An acidic patch beside a nonpolar one poses a double problem: a binder must replace the water around carboxylates with suitable partners while also fitting against greasy side chains. The DUF2095 domain-containing protein from the TACK group presents such a site to an antibody Fv.

Target sequence: MSEWARRAHHYLNVTGRLRGFRNLSEGQRYEVIREGILEFMRDNPIGEDEAEEALEWFLARRKIHEARVFAKVMGLRIGRRRV

Starting Fv: VH: QVQLVESGGGVVQPGRSLRLSCAASGFTFSDYNMHWIRQSPGKGLEWVAIIQQVEGIRYYADSVKGRFTISRDNSKNTLYLQMNSLRAEDTAVYYCAKGRRRGGGSGGALDVWGQGTTVTVSS VL: DIQMTQSPSTLSTSVGDRVTITCRASQSISTRLAWYQQKPGKAPKLLIYKASNLQSGVPSRFSGSGSGTEFTLTISSLQPDDFATYYCQQYNKLTTFGQGTKLEIK

All structures and binding effects here come from computation, not experiment. Numbering is sequential along each chain. Each step modifies the parent, the best design so far.

## Step 1: Proline in CDR-H2

Heavy-chain Q53->P weakens predicted binding. The glutamine hydrogen-bonds to the backbone of target M74, which proline only grazes. Giving up a contact with nothing in its place probably explains the loss, and proline may also strain the loop.

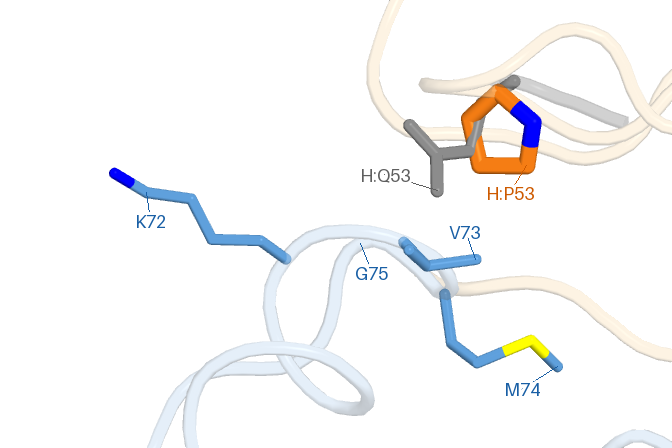
Heavy-chain Q53->P, with the old side chain gray, the new one orange and target K72, V73, M74 and G75 blue. Throughout, dashed lines are the polar contacts of just the one model drawn; some don't hold up in repeat predictions, and the text doesn't count them.

## Step 2: Tyrosine in CDR-H3

With heavy-chain R101->Y, predicted binding is weaker. Arginine lies against target E48 and E52 and forms salt bridges with D49 and E52. Tyrosine keeps only the E48 packing, suggesting that a neutral ring is a poor substitute for charge among these acids.

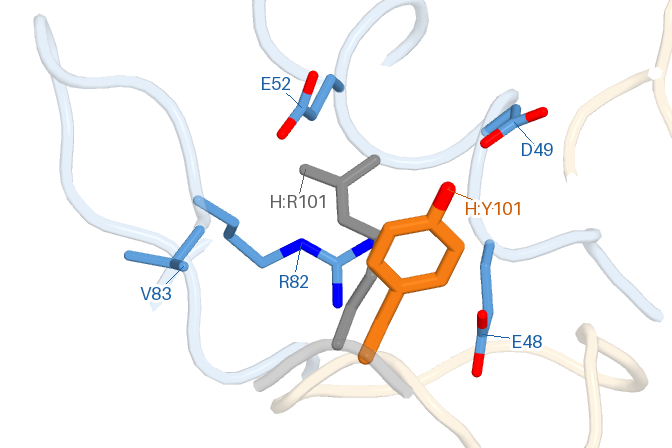
Heavy-chain R101->Y near target E48, D49 and E52.

## Step 3: Changes in three loops

Heavy-chain V54->M / heavy-chain R100->D / light-chain N92->G gives weaker predicted binding. In the parent, the valine rests on target V73, the arginine pairs with E48, and the asparagine brushes G47 and E50. The variant cannot be placed reliably, so its contacts are unknown. Repulsion between the new aspartate and target E48 is plausible, but no change is tested alone.

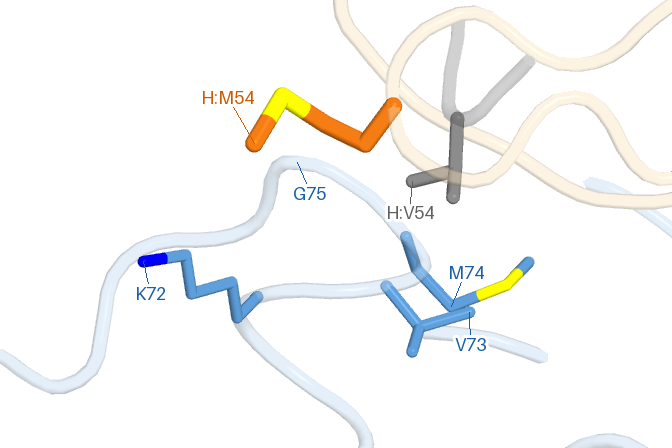
Heavy-chain V54->M near target K72, V73, M74 and G75.

## Step 4: Tyrosine in CDR-L3

Light-chain K93->Y makes predicted binding weaker. Both side chains lean on target P45, but only lysine forms a salt bridge with E50. The ring apparently offers too little to repay that loss.

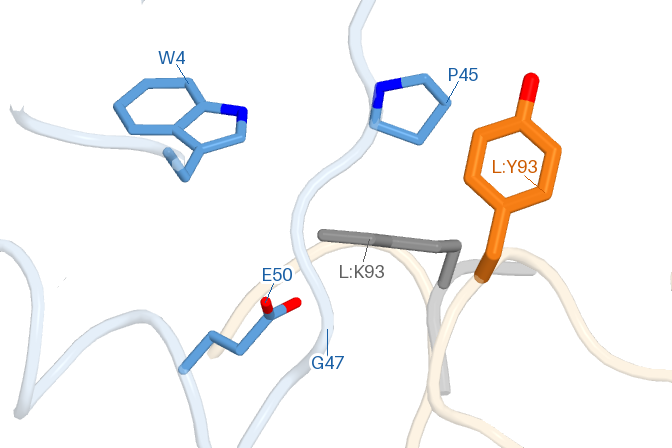
Light-chain K93->Y near target W4, P45, G47 and E50.

## Step 5: An isoleucine and two lysines

After heavy-chain Y59->I / R101->K / A109->K, predicted binding is much weaker. The parent's tyrosine hydrogen-bonds to the backbone of target M41 and covers P45, its arginine pairs with D49 and E52, and its alanine just reaches E48. Isoleucine lacks the hydroxyl, and lysine cannot copy arginine's flat, forked tip. With no dependable structure, the cause stays open, but extra positive charge is evidently no guarantee of improvement.

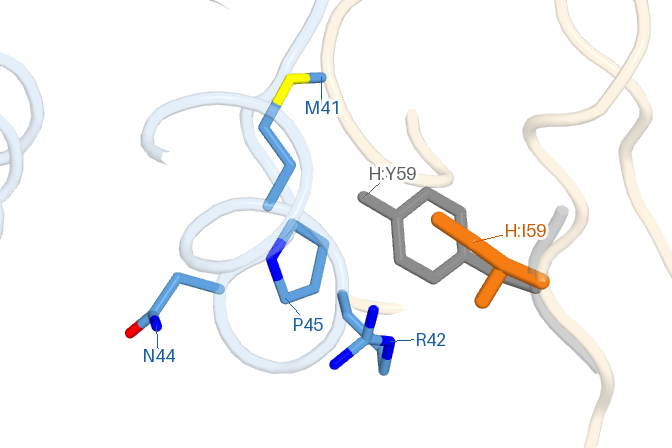
Heavy-chain Y59->I, with the variant overlaid on the parent's pose, near target M41, R42, N44 and P45.

## Step 6: From valine to a ring

Heavy-chain V54->F leaves predicted binding about the same. Valine contacts target V73, and phenylalanine extends to K72 as well. The wider contact brings no clear benefit, so the parent keeps valine.

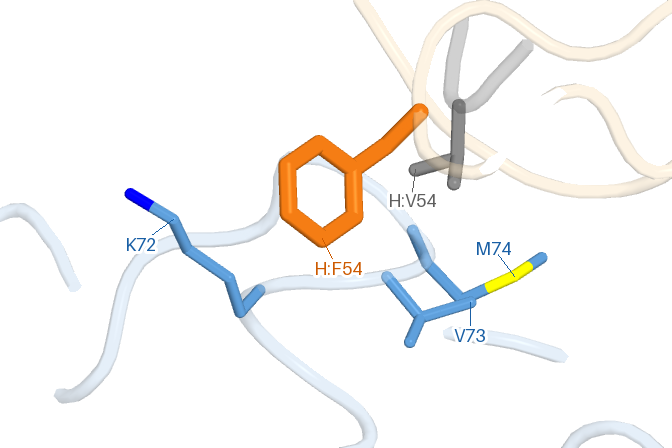
Heavy-chain V54->F near target K72, V73 and M74.

## Step 7: Three aromatic side chains

Heavy-chain I57->W / heavy-chain R101->H / light-chain K50->Y greatly weakens predicted binding. Beforehand, the isoleucine sits against target L38 and M41, the arginine bridges to D49 and E52, and the lysine lies along D49. The variant's pose is uncertain. Losing positive charge beside the acids could hurt, as could tryptophan's bulk, but their effects cannot be separated.

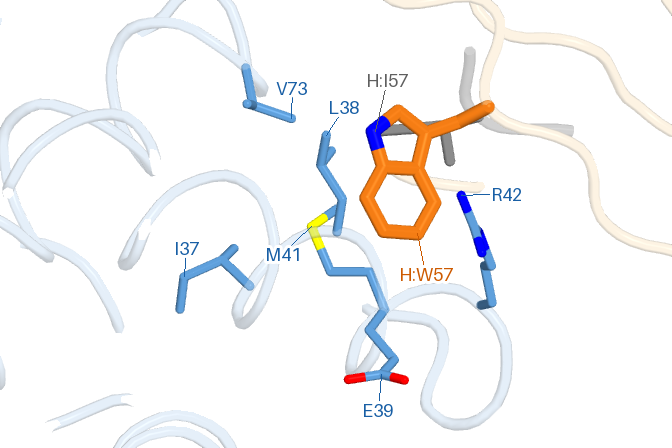
Heavy-chain I57->W near target L38, M41, R42 and V73.

## Step 8: Moving a branch

Heavy-chain I57->L yields weaker predicted binding. Both isomers contact L38 and M41 on a target helix, and heavy-chain Y59 even gains packing against target R42. The contacts do not explain this result; perhaps isoleucine's branching fits better.

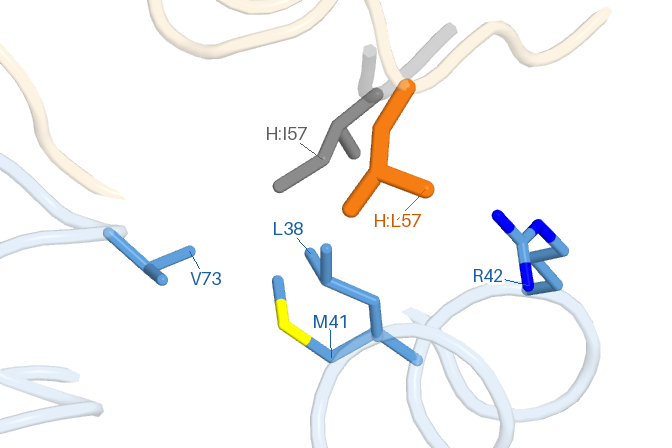
Heavy-chain I57->L near target L38, M41, R42 and V73.

## Step 9: One cation for another

With light-chain K93->R, predicted binding is essentially unchanged. Arginine retains the contact with target P45 and the E50 salt bridge, and adds packing against I46 and E50. However, it approaches the positively charged target R7, and heavy-chain Q53 loses its hydrogen bond to target M74. These effects may cancel. The starting design remains the parent.

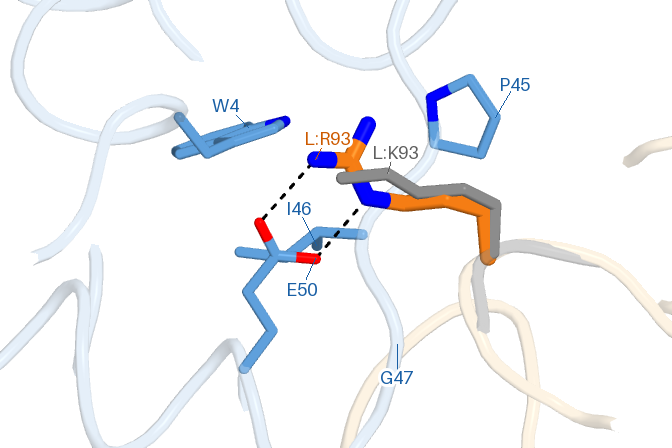
Light-chain K93->R near target P45, I46, G47 and E50.

## Step 10: From an amide to a ring

Heavy-chain Q53->F strengthens predicted binding. The hydrogen bond to the target M74 backbone gives way to packing against V73 and M74. Covering these nonpolar residues probably repays the lost bond, as proline could not. Elsewhere, heavy-chain R101 gains a salt bridge with target E48 and loses its packing against E52. This variant becomes the parent.

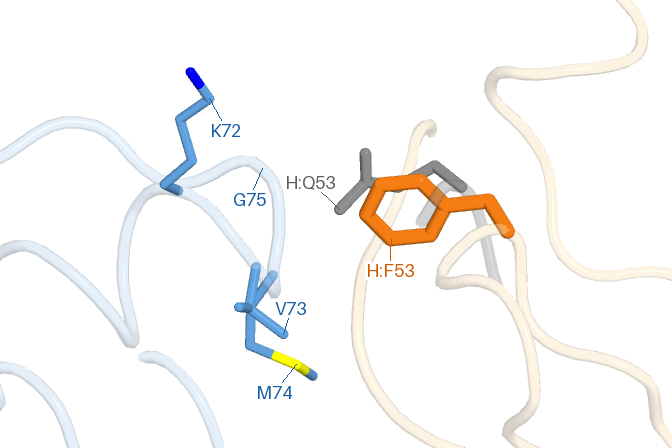
Heavy-chain Q53->F near target K72, V73, M74 and G75.

## Step 11: From alanine to glutamine

For heavy-chain A109->Q, predicted binding is stronger. Either residue makes only glancing contact with target E48, so the contacts offer no explanation. Glutamine might support the shape of CDR-H3 or suit its polar surroundings. The change is carried forward.

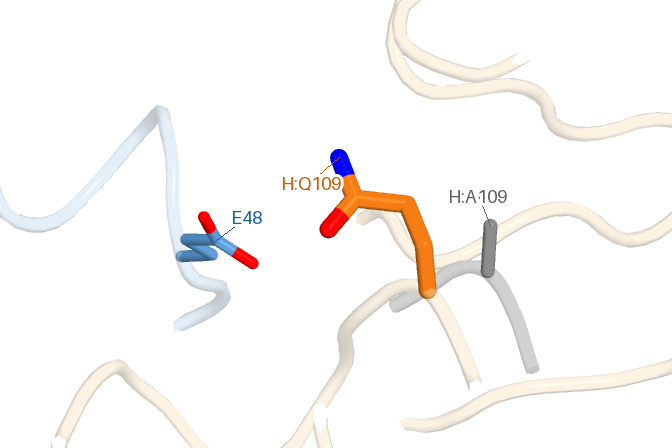
Heavy-chain A109->Q near target E48.

## Step 12: Isoleucine in CDR-H2

Heavy-chain Q52->I leads to weaker predicted binding. Glutamine lightly touches target M41 and M74, whereas isoleucine makes no lasting contact. So little contact is lost that an effect on the loop itself may be responsible. Glutamine stays.

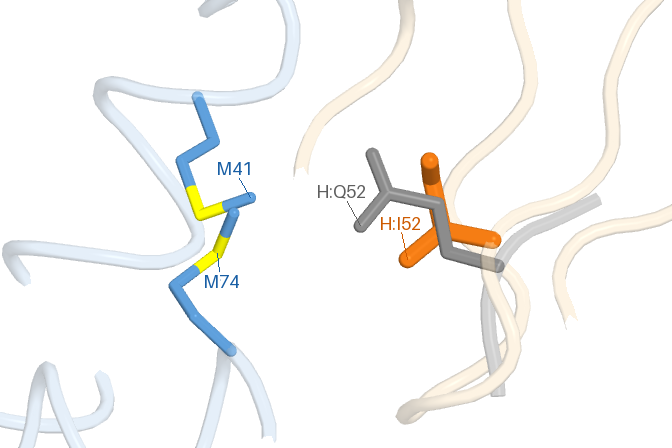
Heavy-chain Q52->I near target M41 and M74.

## Step 13: Two glycines and a lysine

Heavy-chain G99->R / heavy-chain G103->F / light-chain K93->P makes predicted binding stronger. Heavy-chain R99 settles against target E48, where glycine had no stable contact. Heavy-chain F103 lies on target G75, where glycine only skimmed M74 and G75. Light-chain P93 gives up the salt bridge to target E50 and rests on P45.

Hydrogen bonds shift too. Heavy-chain R101, G105 and S106 gain bonds to the backbone of target E48, while S106 loses its side-chain bond to the backbone of target I46. Replacing flexible glycines may steady CDR-H3, although no single change can be credited. All three enter the parent, so the lysine's salt bridge is dispensable in this combination.

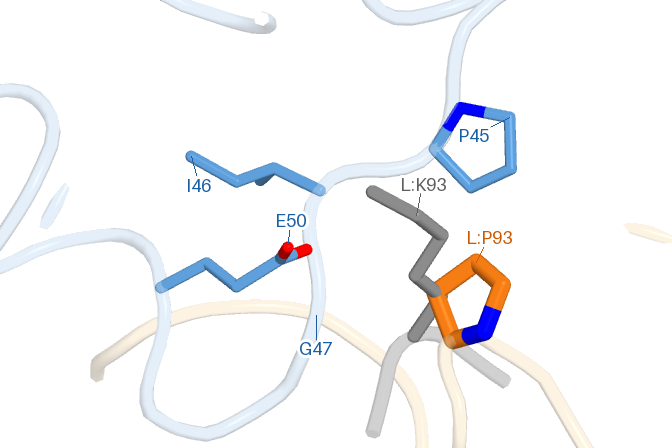
Light-chain K93->P near target P45, I46, G47 and E50.

## Step 14: From a ring to an amide

Heavy-chain F103->Q leaves predicted binding much weaker. Both residues contact target G75, but a broad ring probably covers the exposed backbone of a glycine better than a flexible amide does. Heavy-chain G105 also loses its backbone hydrogen bond with target E48. Gains elsewhere, including a salt bridge from heavy-chain R99 to target E48, do not compensate, and phenylalanine is retained.

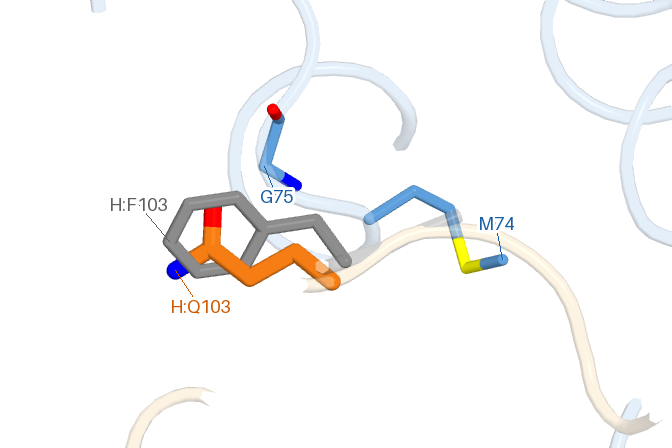
Heavy-chain F103->Q near target M74 and G75.

## Step 15: Tryptophan in CDR-L1

With light-chain R32->W, predicted binding is far weaker. Arginine lies across target D49 and E50 and forms salt bridges with D49 and E53. Tryptophan packs against E48 and D49 but cannot balance their charge, the likely reason for the drop. Heavy-chain R99 and R101 also lose packing against target E48, although R99 gains a salt bridge to it and CDR-H2 picks up contacts with target R42. The parent keeps arginine.

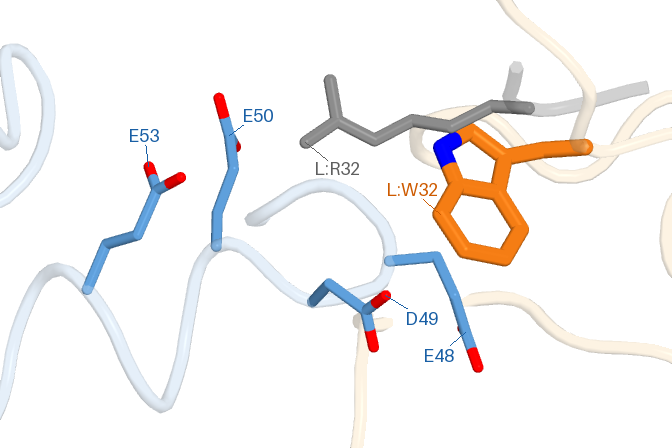
Light-chain R32->W near target E48, D49, E50 and E53.

## What this target wants

The best design comes from step 13 and carries heavy-chain Q53->F / G99->R / G103->F / A109->Q with light-chain K93->P. Its predicted binding is much stronger than that of the starting Fv, and its interface is modelled with confidence.

Final Fv: VH: QVQLVESGGGVVQPGRSLRLSCAASGFTFSDYNMHWIRQSPGKGLEWVAIIQFVEGIRYYADSVKGRFTISRDNSKNTLYLQMNSLRAEDTAVYYCAKRRRRFGGSGGQLDVWGQGTTVTVSS VL: DIQMTQSPSTLSTSVGDRVTITCRASQSISTRLAWYQQKPGKAPKLLIYKASNLQSGVPSRFSGSGSGTEFTLTISSLQPDDFATYYCQQYNPLTTFGQGTKLEIK

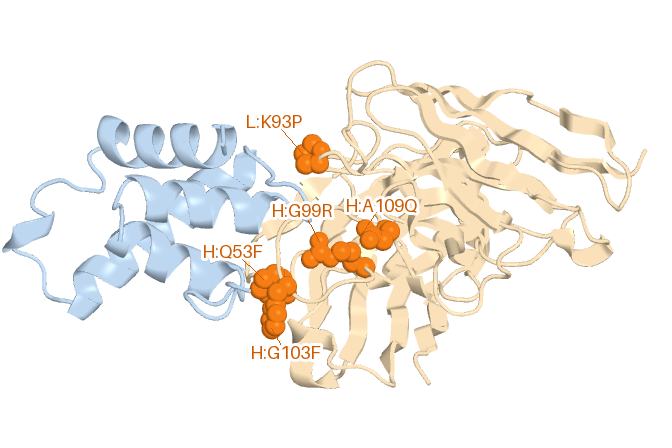
The whole final complex, with the target pale blue, the binder pale orange and the side chains that differ from the start as orange spheres.

At the acidic patch, the predictions favor arginine at light-chain 32, facing target D49 and E53, and at heavy-chain 101, facing target E48 and E52. At the nonpolar patch, they favor phenylalanine at heavy-chain 53 over target V73 and M74, phenylalanine at heavy-chain 103 over target G75, and isoleucine at heavy-chain 57 against target L38 and M41. Heavy-chain 54 accepts valine or phenylalanine, while heavy-chain 52 and 109 prefer glutamine to the alternatives tried.

In the favored design, heavy-chain G104, G105 and S106 bond backbone to backbone with the target, and heavy-chain Y59 joins light-chain P93 and L94 around target P45. The predictions argue against trading the salt-bridging arginines for aromatics, putting proline at heavy-chain 53 or glutamine at heavy-chain 103, and assuming that a swap as mild as isoleucine to leucine is harmless.